# A nanobody interface with the ribonuclease P protein component

The target is the ribonuclease P protein component from a Chloroflexota bacterium.

Target sequence: MERRFRLTSSIEIQRVRRSGKSFAHPLLVLILQAGNDPISRFAVTAGTSIGNAVQRNRAKRLLRAALREVIADFPPGYNGILIARKPLVDANFSQTSAALKSLLNQAGIASSNNNG

Starting nanobody, numbered sequentially along the chain: QVQLVESGGGLVQAGGSLRLSCAASGRTSSIRAMGWFRQAPGKEREIVGAIEWSSGSIYYADSVRGRVTISRDYAQNTVYLQMNSLKPEDTAVYYCAALATPPGSTDPYLNEEWYWGQGTQVTVSS

Co-folded model of the target and the binder:
Amino acid sequence: MERRFRLTSSIEIQRVRRSGKSFAHPLLVLILQAGNDPISRFAVTAGTSIGNAVQRNRAKRLLRAALREVIADFPPGYNGILIARKPLVDANFSQTSAALKSLLNQAGIASSNNNG
Amino acid sequence: QVQLVESGGGLVQAGGSLRLSCAASGRTSSIRAMGWFRQAPGKEREIVGAIEWSSGSIYYADSVRGRVTISRDYAQNTVYLQMNSLKPEDTAVYYCAALATPPGSTDPYLNEEWYWGQGTQVTVSS
Repeated sequence: MERRFRLTSSIEIQRVRRSGKSFAHPLLVLILQAGNDPISRFAVTAGTSIGNAVQRNRAKRLLRAALREVIADFPPGYNGILIARKPLVDANFSQTSAALKSLLNQAGIASSNNNG
Repeated sequence: QVQLVESGGGLVQAGGSLRLSCAASGRTSSIRAMGWFRQAPGKEREIVGAIEWSSGSIYYADSVRGRVTISRDYAQNTVYLQMNSLKPEDTAVYYCAALATPPGSTDPYLNEEWYWGQGTQVTVSS
């Protein structure tokens, strides 16, 4: 995922975790909050409870790939966090992408019509 | 602490159906999701599916998708697994699981832990 879309400030990450609105699916959690920058930015995380390093890295790759499908057309001005949950280590990309899109719909963020 | 009691296991013919139930008690307000796992002889425990407790969003493993349905009863803190078109390969001990926050957690999604039932045997005869 391009660097400009990455949320790297620990202060902003903590603010999103503390004050953001959470949307949960068995595969992942999406936390969203309005940010100060017109570019929307995301952090991706997988804790040690997810599994070993290989499983955690795969979970992060799945989340980043799903995010890449939506990030260019994402509404401006959001800071977000994607949190992998344990079932994600056994999921494929299609299931991950569908889960993320479901959470965005719950958040009131319509998916782009650009790819029909 | 969350306690889980499964019921509904047994012997069923291939092609048949079976419904499992799991009631949660104890610190049920800490439950974020509930689900089902299974462990066949000589294999590792694998997820069957899970339901997010508040939203009702459901995940099914590919090996069972289209053949199982997960549902919940909020008032009874109970999750169900309806299994249809059962195959001998579905023979396993089925475990109920609750994904819950431990006491004192400051970030429930990062510190969630699975809590397990004792398991119930499902045997599918050919």

Every structure and every verdict on binding here comes from computation, and none has been measured.

## The binder's loops and the target's His25–Pro26 patch

The first mutant, I58L+T101P+P102R, outperforms the starting design in silico. In CDR2, Ile58 only grazes target His25 and Pro26, whereas Leu58 makes a backbone hydrogen bond to His25. CDR3 positions 101 and 102 have no steady target contact before or after. Elsewhere, binder Ile47 gains packing against target Asp90, and binder Glu113 gains a salt bridge to target Lys86. This suggests a small adjustment in fit, though no single swap can take the credit. All three are kept, making this the parent, the design on which new swaps are made and judged.

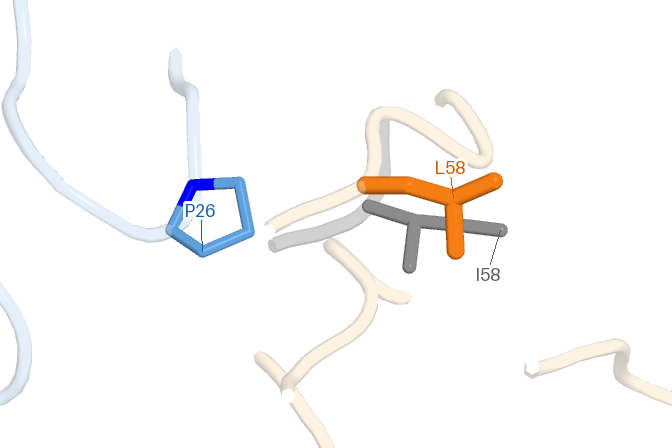
The I58L swap beside target Pro26, with the old side chain gray, the new one orange and the target blue. The close-ups each come from a single predicted structure, whose polar contacts are dashed; the text goes by what most predictions agree on, which may be fewer bonds.

Y59R is predicted to be severely damaging. Binder Tyr59 lies against target Pro26, Leu27, Pro87 and Gln95, and with arginine in its place no reliable binding pose emerges. A flat aromatic ring suits prolines and leucine, and a flexible, charged side chain is probably a poor substitute on this largely nonpolar surface. The parent keeps its tyrosine.

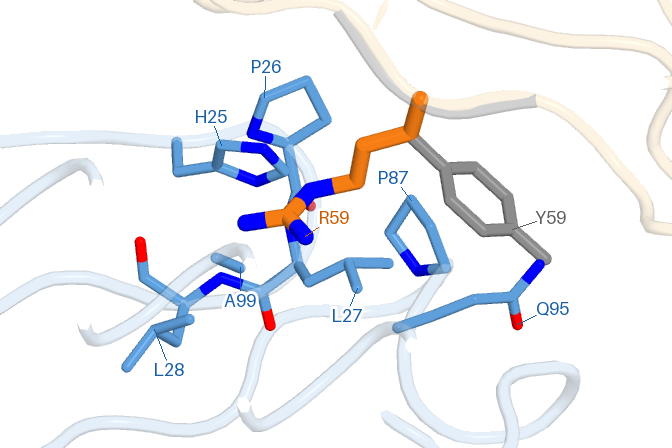
Y59R laid onto the parent's pose, among target Pro26, Leu27, Pro87 and Gln95.

Y59E+L99Y+E112D underperforms the parent by a wide margin in silico and is dropped. It cannot be placed on the target with confidence. Besides removing the Tyr59 ring, it enlarges binder Leu99, which skims target Arg85, Lys86 and Pro87, and shortens binder Glu112, which forms a salt bridge with Arg85. Given the previous result, losing the tyrosine could be enough, but the other swaps may contribute.

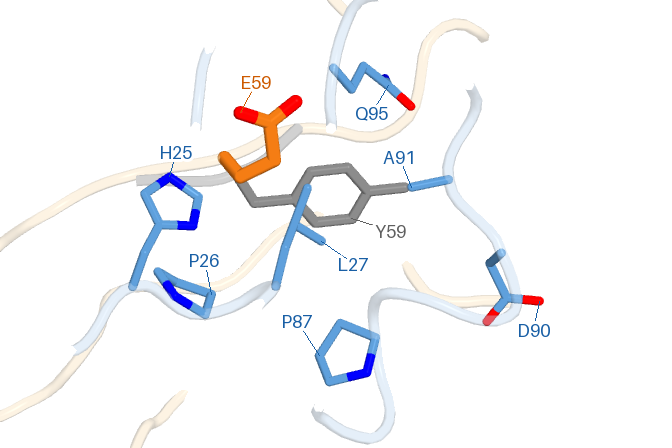
Y59E superimposed on the parent's pose, near target Pro26, Leu27, Pro87 and Asp90.

With S57I+L58S, the prediction is a damaging change. Binder Ser57 rests against target His25 and hydrogen-bonds to target Gln106; isoleucine keeps the packing but has no hydroxyl for the bond. Binder Ser58 also lacks the backbone hydrogen bond that Leu58 makes to His25. Either loss could explain the result, and neither swap is kept.

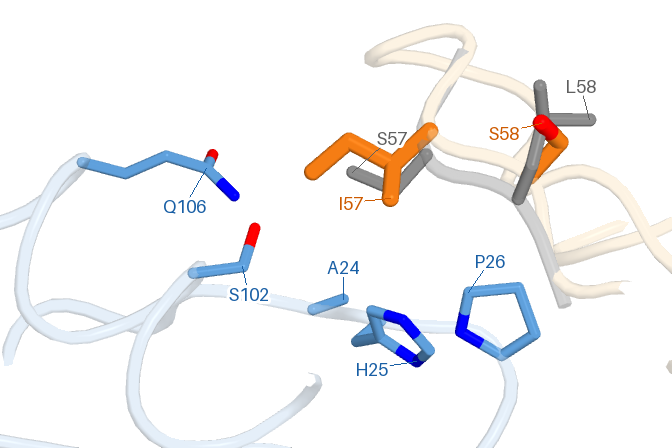
S57I+L58S with target His25, Pro26 and Gln106.

S55D+L110Q underperforms in silico, so the parent stands. At binder position 55, serine brushes target Ala24, and aspartate only brushes Ala24 and Gln106. In CDR3, Gln110 preserves the backbone hydrogen bond from Leu110 to target Ser49. Nearby, binder Ser57 loses its packing against target His25, but the contacts otherwise do little to explain the decline.

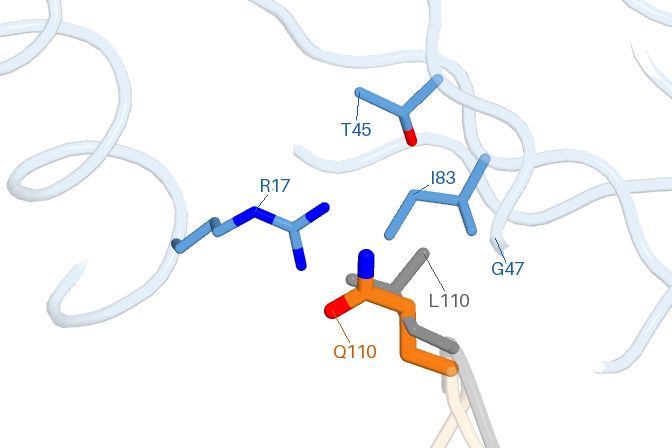
L110Q near target Arg17, Thr45, Gly47 and Ile83.

The combination L58F+Y59G+L99I is predicted to be highly damaging and is discarded. No dependable pose remains from which to read new contacts. Glycine strips away the side chain with which binder Tyr59 covers target Pro26, Leu27 and Pro87, and it may loosen the backbone too. That is a plausible cause, although the swaps at 58 and 99 cannot be judged separately.

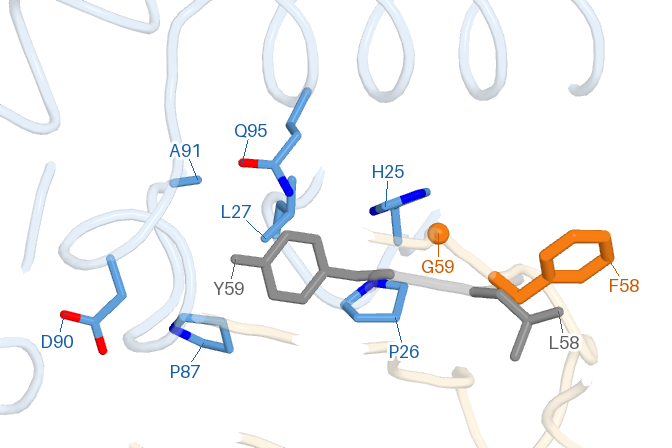
L58F+Y59G with target His25, Pro26, Leu27 and Pro87.

A50L+I51V+E52W greatly underperforms in silico, leaving the parent unchanged. In the parent, Ala50 sits against target Pro26, which Ile51 hardly reaches, while Glu52 contacts target Ala24 and Pro26 and pairs with target Arg85. The mutant has no convincing pose. Leucine and tryptophan probably crowd this close-fitting spot, and tryptophan also removes the charge needed for the salt bridge.

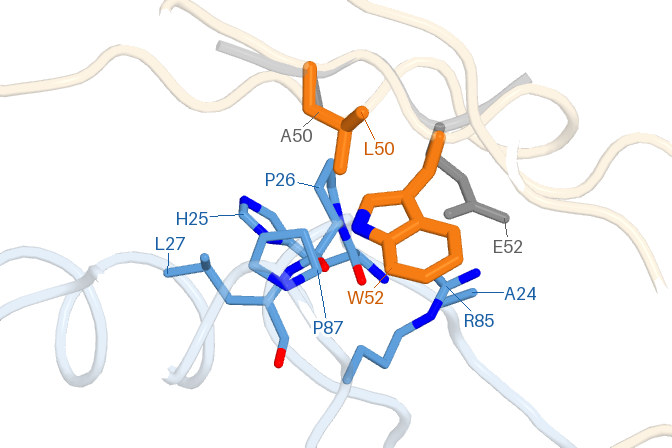
A50L+E52W laid onto the parent's pose, beside target Ala24, Pro26 and Arg85.

## Binder positions 32 and 57

R32N+S57F is predicted to be advantageous and becomes the parent. CDR1 position 32 stays at the fringe of target Arg85 with either residue. Binder Phe57 gives up serine's hydrogen bond but spreads across target His25, Ser102, Leu103 and Gln106. The ring reaches a helical surface that the earlier isoleucine does not, so size and shape seem to matter beyond hydrophobicity. This is the likelier source of the gain, though removing a positive charge near Arg85 could also help.

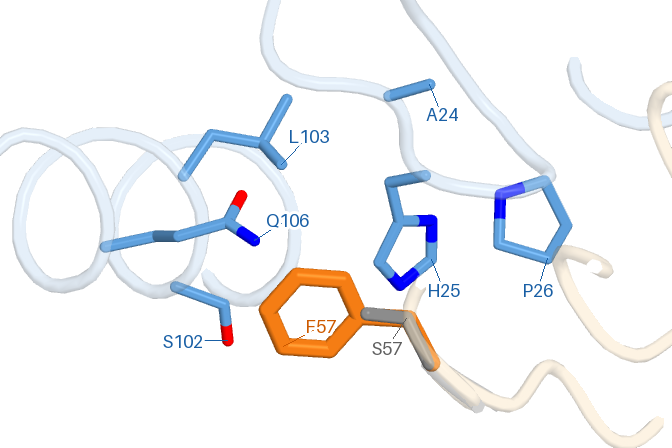
S57F among target His25, Ser102, Leu103 and Gln106.

N32R+F57S+L58I, which restores three starting residues, underperforms in silico and is not carried forward. Binder Ser57 recovers its hydrogen bond to target Gln106, but the contacts with target Ser102 and Leu103 vanish. Binder positions 32 and 58 touch the target only lightly in both designs. Farther away, binder Ile47 loses target Asp90, and binder Tyr59 loses target Pro87. The broader packing appears to be worth more than the recovered bond.

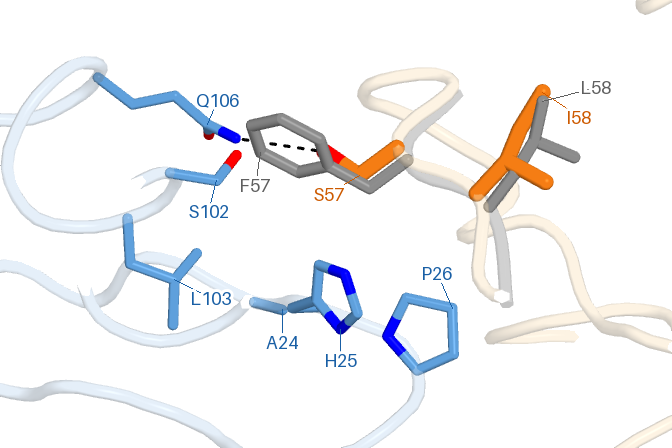
F57S+L58I beside target His25, Pro26, Ser102, Leu103 and Gln106.

## Around the target's Arg85

For A33L+E112Q, the predicted effect is damaging. Binder Glu112 has a salt bridge to target Arg85 and a backbone hydrogen bond to target Ser49; neutral glutamine offers only a hydrogen bond to Arg85. The bridge from binder Glu113 to target Lys86 also goes, and binder Tyr109 exchanges its Arg85 contact for target Ser22. In CDR1, Ala33 barely reaches Arg85, whereas Leu33 meets target Pro26, and binder Phe37 and Leu99 gain packing on Lys86 and Arg85, respectively. The added packing apparently cannot repay the lost charge pairs, and the parent is retained.

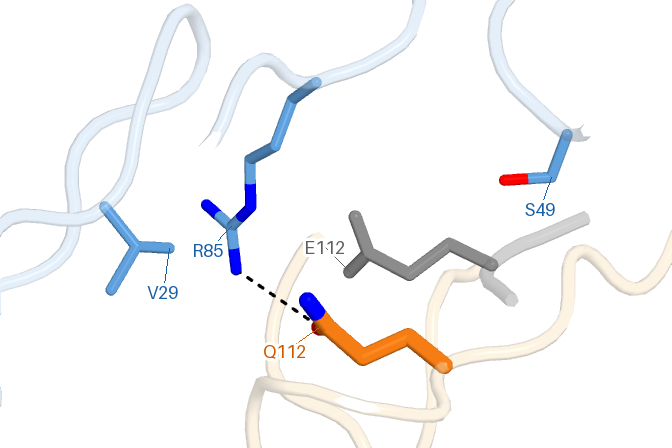
E112Q with target Val29, Ser49 and Arg85.

The single swap E52D outperforms the parent in silico and is carried forward. Aspartate is one methylene shorter than glutamate, yet it keeps the salt bridge to target Arg85 and the packing on target Ala24 and Pro26, while adding His25. Binder Ser55 now hydrogen-bonds to the Ala24 backbone, and binder Leu110 settles against target Gly47. Here the credit belongs to one swap, and a reasonable inference is that the shorter acid lets CDR2 sit closer without sacrificing its charge.

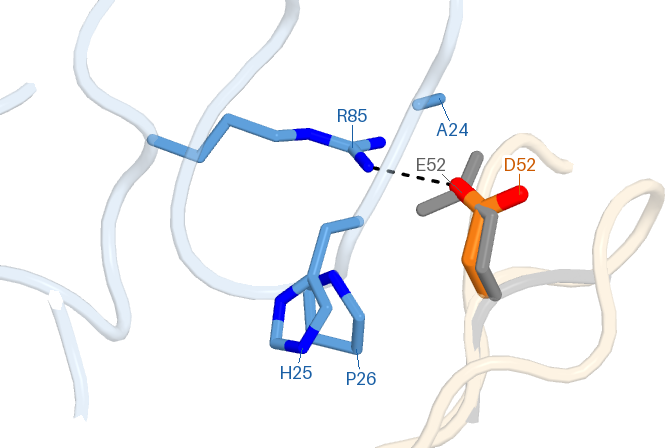
E52D beside target Ala24, His25, Pro26 and Arg85.

## Across CDR2 and CDR3

F57I+R102P is predicted to be damaging and is set aside. Binder Ile57 contacts target His25 and Pro26 but misses Ser102, Leu103 and Gln106, which the phenylalanine reaches. Binder Pro102 loses the arginine's faint contact with target Thr48 and Ser49, and binder Asp52 slips off His25. The pattern again points toward a ring at 57, although the CDR3 swap may play a part.

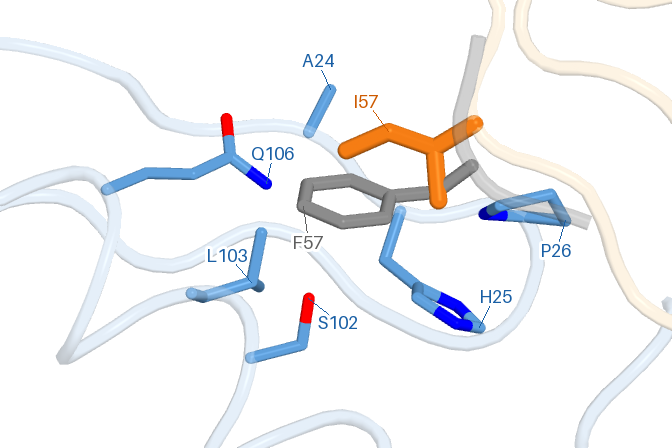
F57I among target His25, Pro26, Ser102, Leu103 and Gln106.

D107E is predicted to be tolerated, performing about as well as the parent. Binder Asp107 forms a salt bridge with target Arg17, whereas the longer glutamate simply lies against it. Meanwhile, binder Tyr59 gains a hydrogen bond to the backbone of target Asp90. These changes may cancel, or this particular bridge may contribute little. The parent keeps Asp107.

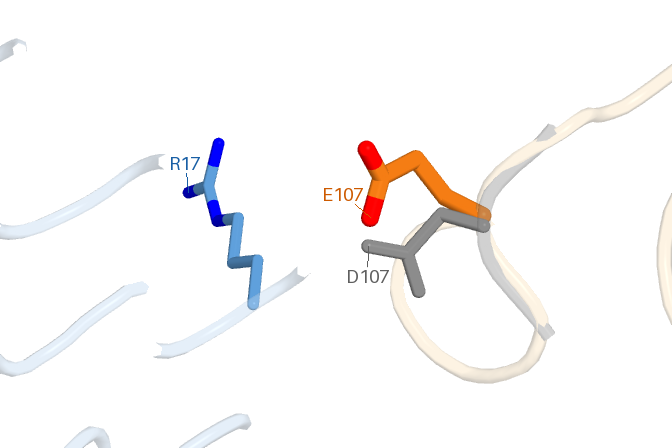
D107E next to target Arg17.

In silico, S55Y+Y59W+E112D underperforms drastically and is rejected. No trustworthy pose is found. Each swap disturbs a binder contact: Ser55 bonds to the backbone of target Ala24, Tyr59 fits against target Pro26, Leu27, Pro87, Ala91 and Gln95, and Glu112 pairs with target Arg85. The larger side chains may not fit, or the shorter acid may not reach, and this mutant cannot distinguish those explanations.

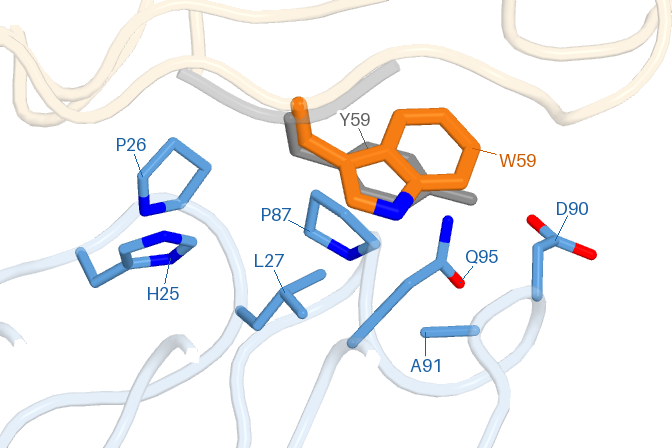
Y59W overlaid on the parent's pose, with target Pro26, Leu27, Pro87, Ala91 and Gln95.

Y109S+L110Y is predicted to be strongly damaging, and the parent stays. Binder Tyr109 lies across target Ala24, Val29 and Arg85, with Leu110 against target Gly47. The mutant adopts a different pose, in which Ser109 makes a backbone hydrogen bond to target Thr45, while Tyr110 contacts target Ile13, Arg17, Ala43 and Thr45 and hydrogen-bonds to Arg17. The ring at 109 may help hold the original orientation, and the new contacts do not appear to compensate for losing it.

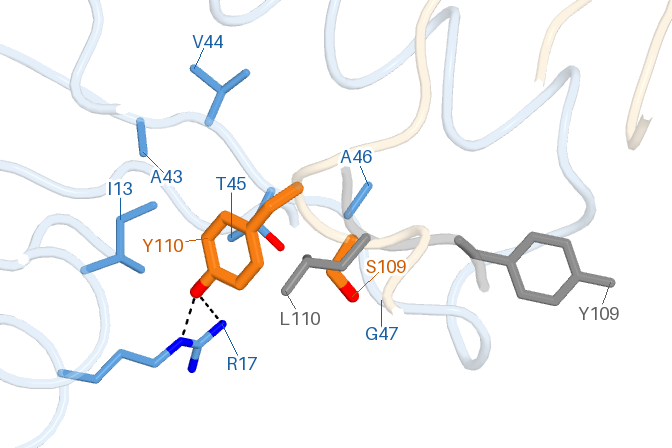
Y109S+L110Y with the parent laid onto the new pose, near target Ile13, Arg17, Ala43 and Thr45.

## The whole interface

The best design carries R32N+E52D+S57F+I58L+T101P+P102R. It far outperforms the starting nanobody in silico, and its interface is predicted with confidence.

Final sequence: QVQLVESGGGLVQAGGSLRLSCAASGRTSSINAMGWFRQAPGKEREIVGAIDWSSGFLYYADSVRGRVTISRDYAQNTVYLQMNSLKPEDTAVYYCAALAPRPGSTDPYLNEEWYWGQGTQVTVSS

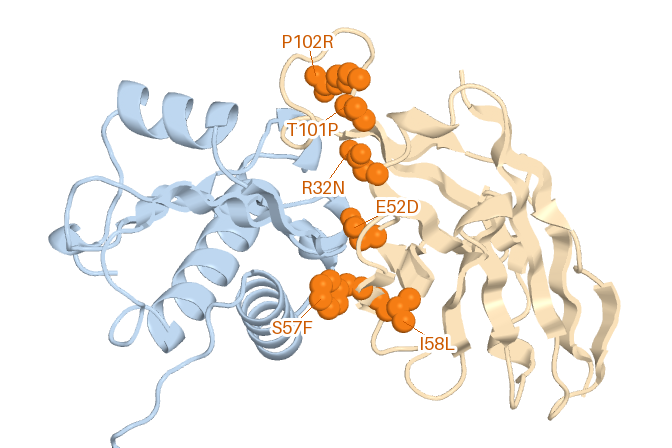
The final complex, with the target pale blue, the binder pale orange and side chains that differ from the start shown as orange spheres.

The predictions favor aromatic side chains at binder positions 57, 59 and 109. Phe57 spans target His25 and the helix bearing Ser102, Leu103 and Gln106. Tyr59 covers the target patch around Pro26, Leu27 and Pro87, and Tyr109 rests on target Ala24, Val29 and Arg85. Every mutant lacking Tyr59 fares far worse, although only arginine is tested there alone.

They also favor acids facing the target's Arg85 and Lys86: a short aspartate at binder position 52 and glutamates at 112 and 113. Position 107, opposite target Arg17, accepts either acid. Binder Ile47 and Trp114 add packing around target Pro87, and binder Asp62 hydrogen-bonds to target Asn92 and Gln95, but these positions, like 113, are never varied.

With the caution that most of the evidence comes from combined swaps, the predictions argue against replacing Tyr59, adding bulk at binder positions 50, 52 or 55, neutralizing or shortening Glu112, and moving the ring from 109 to 110.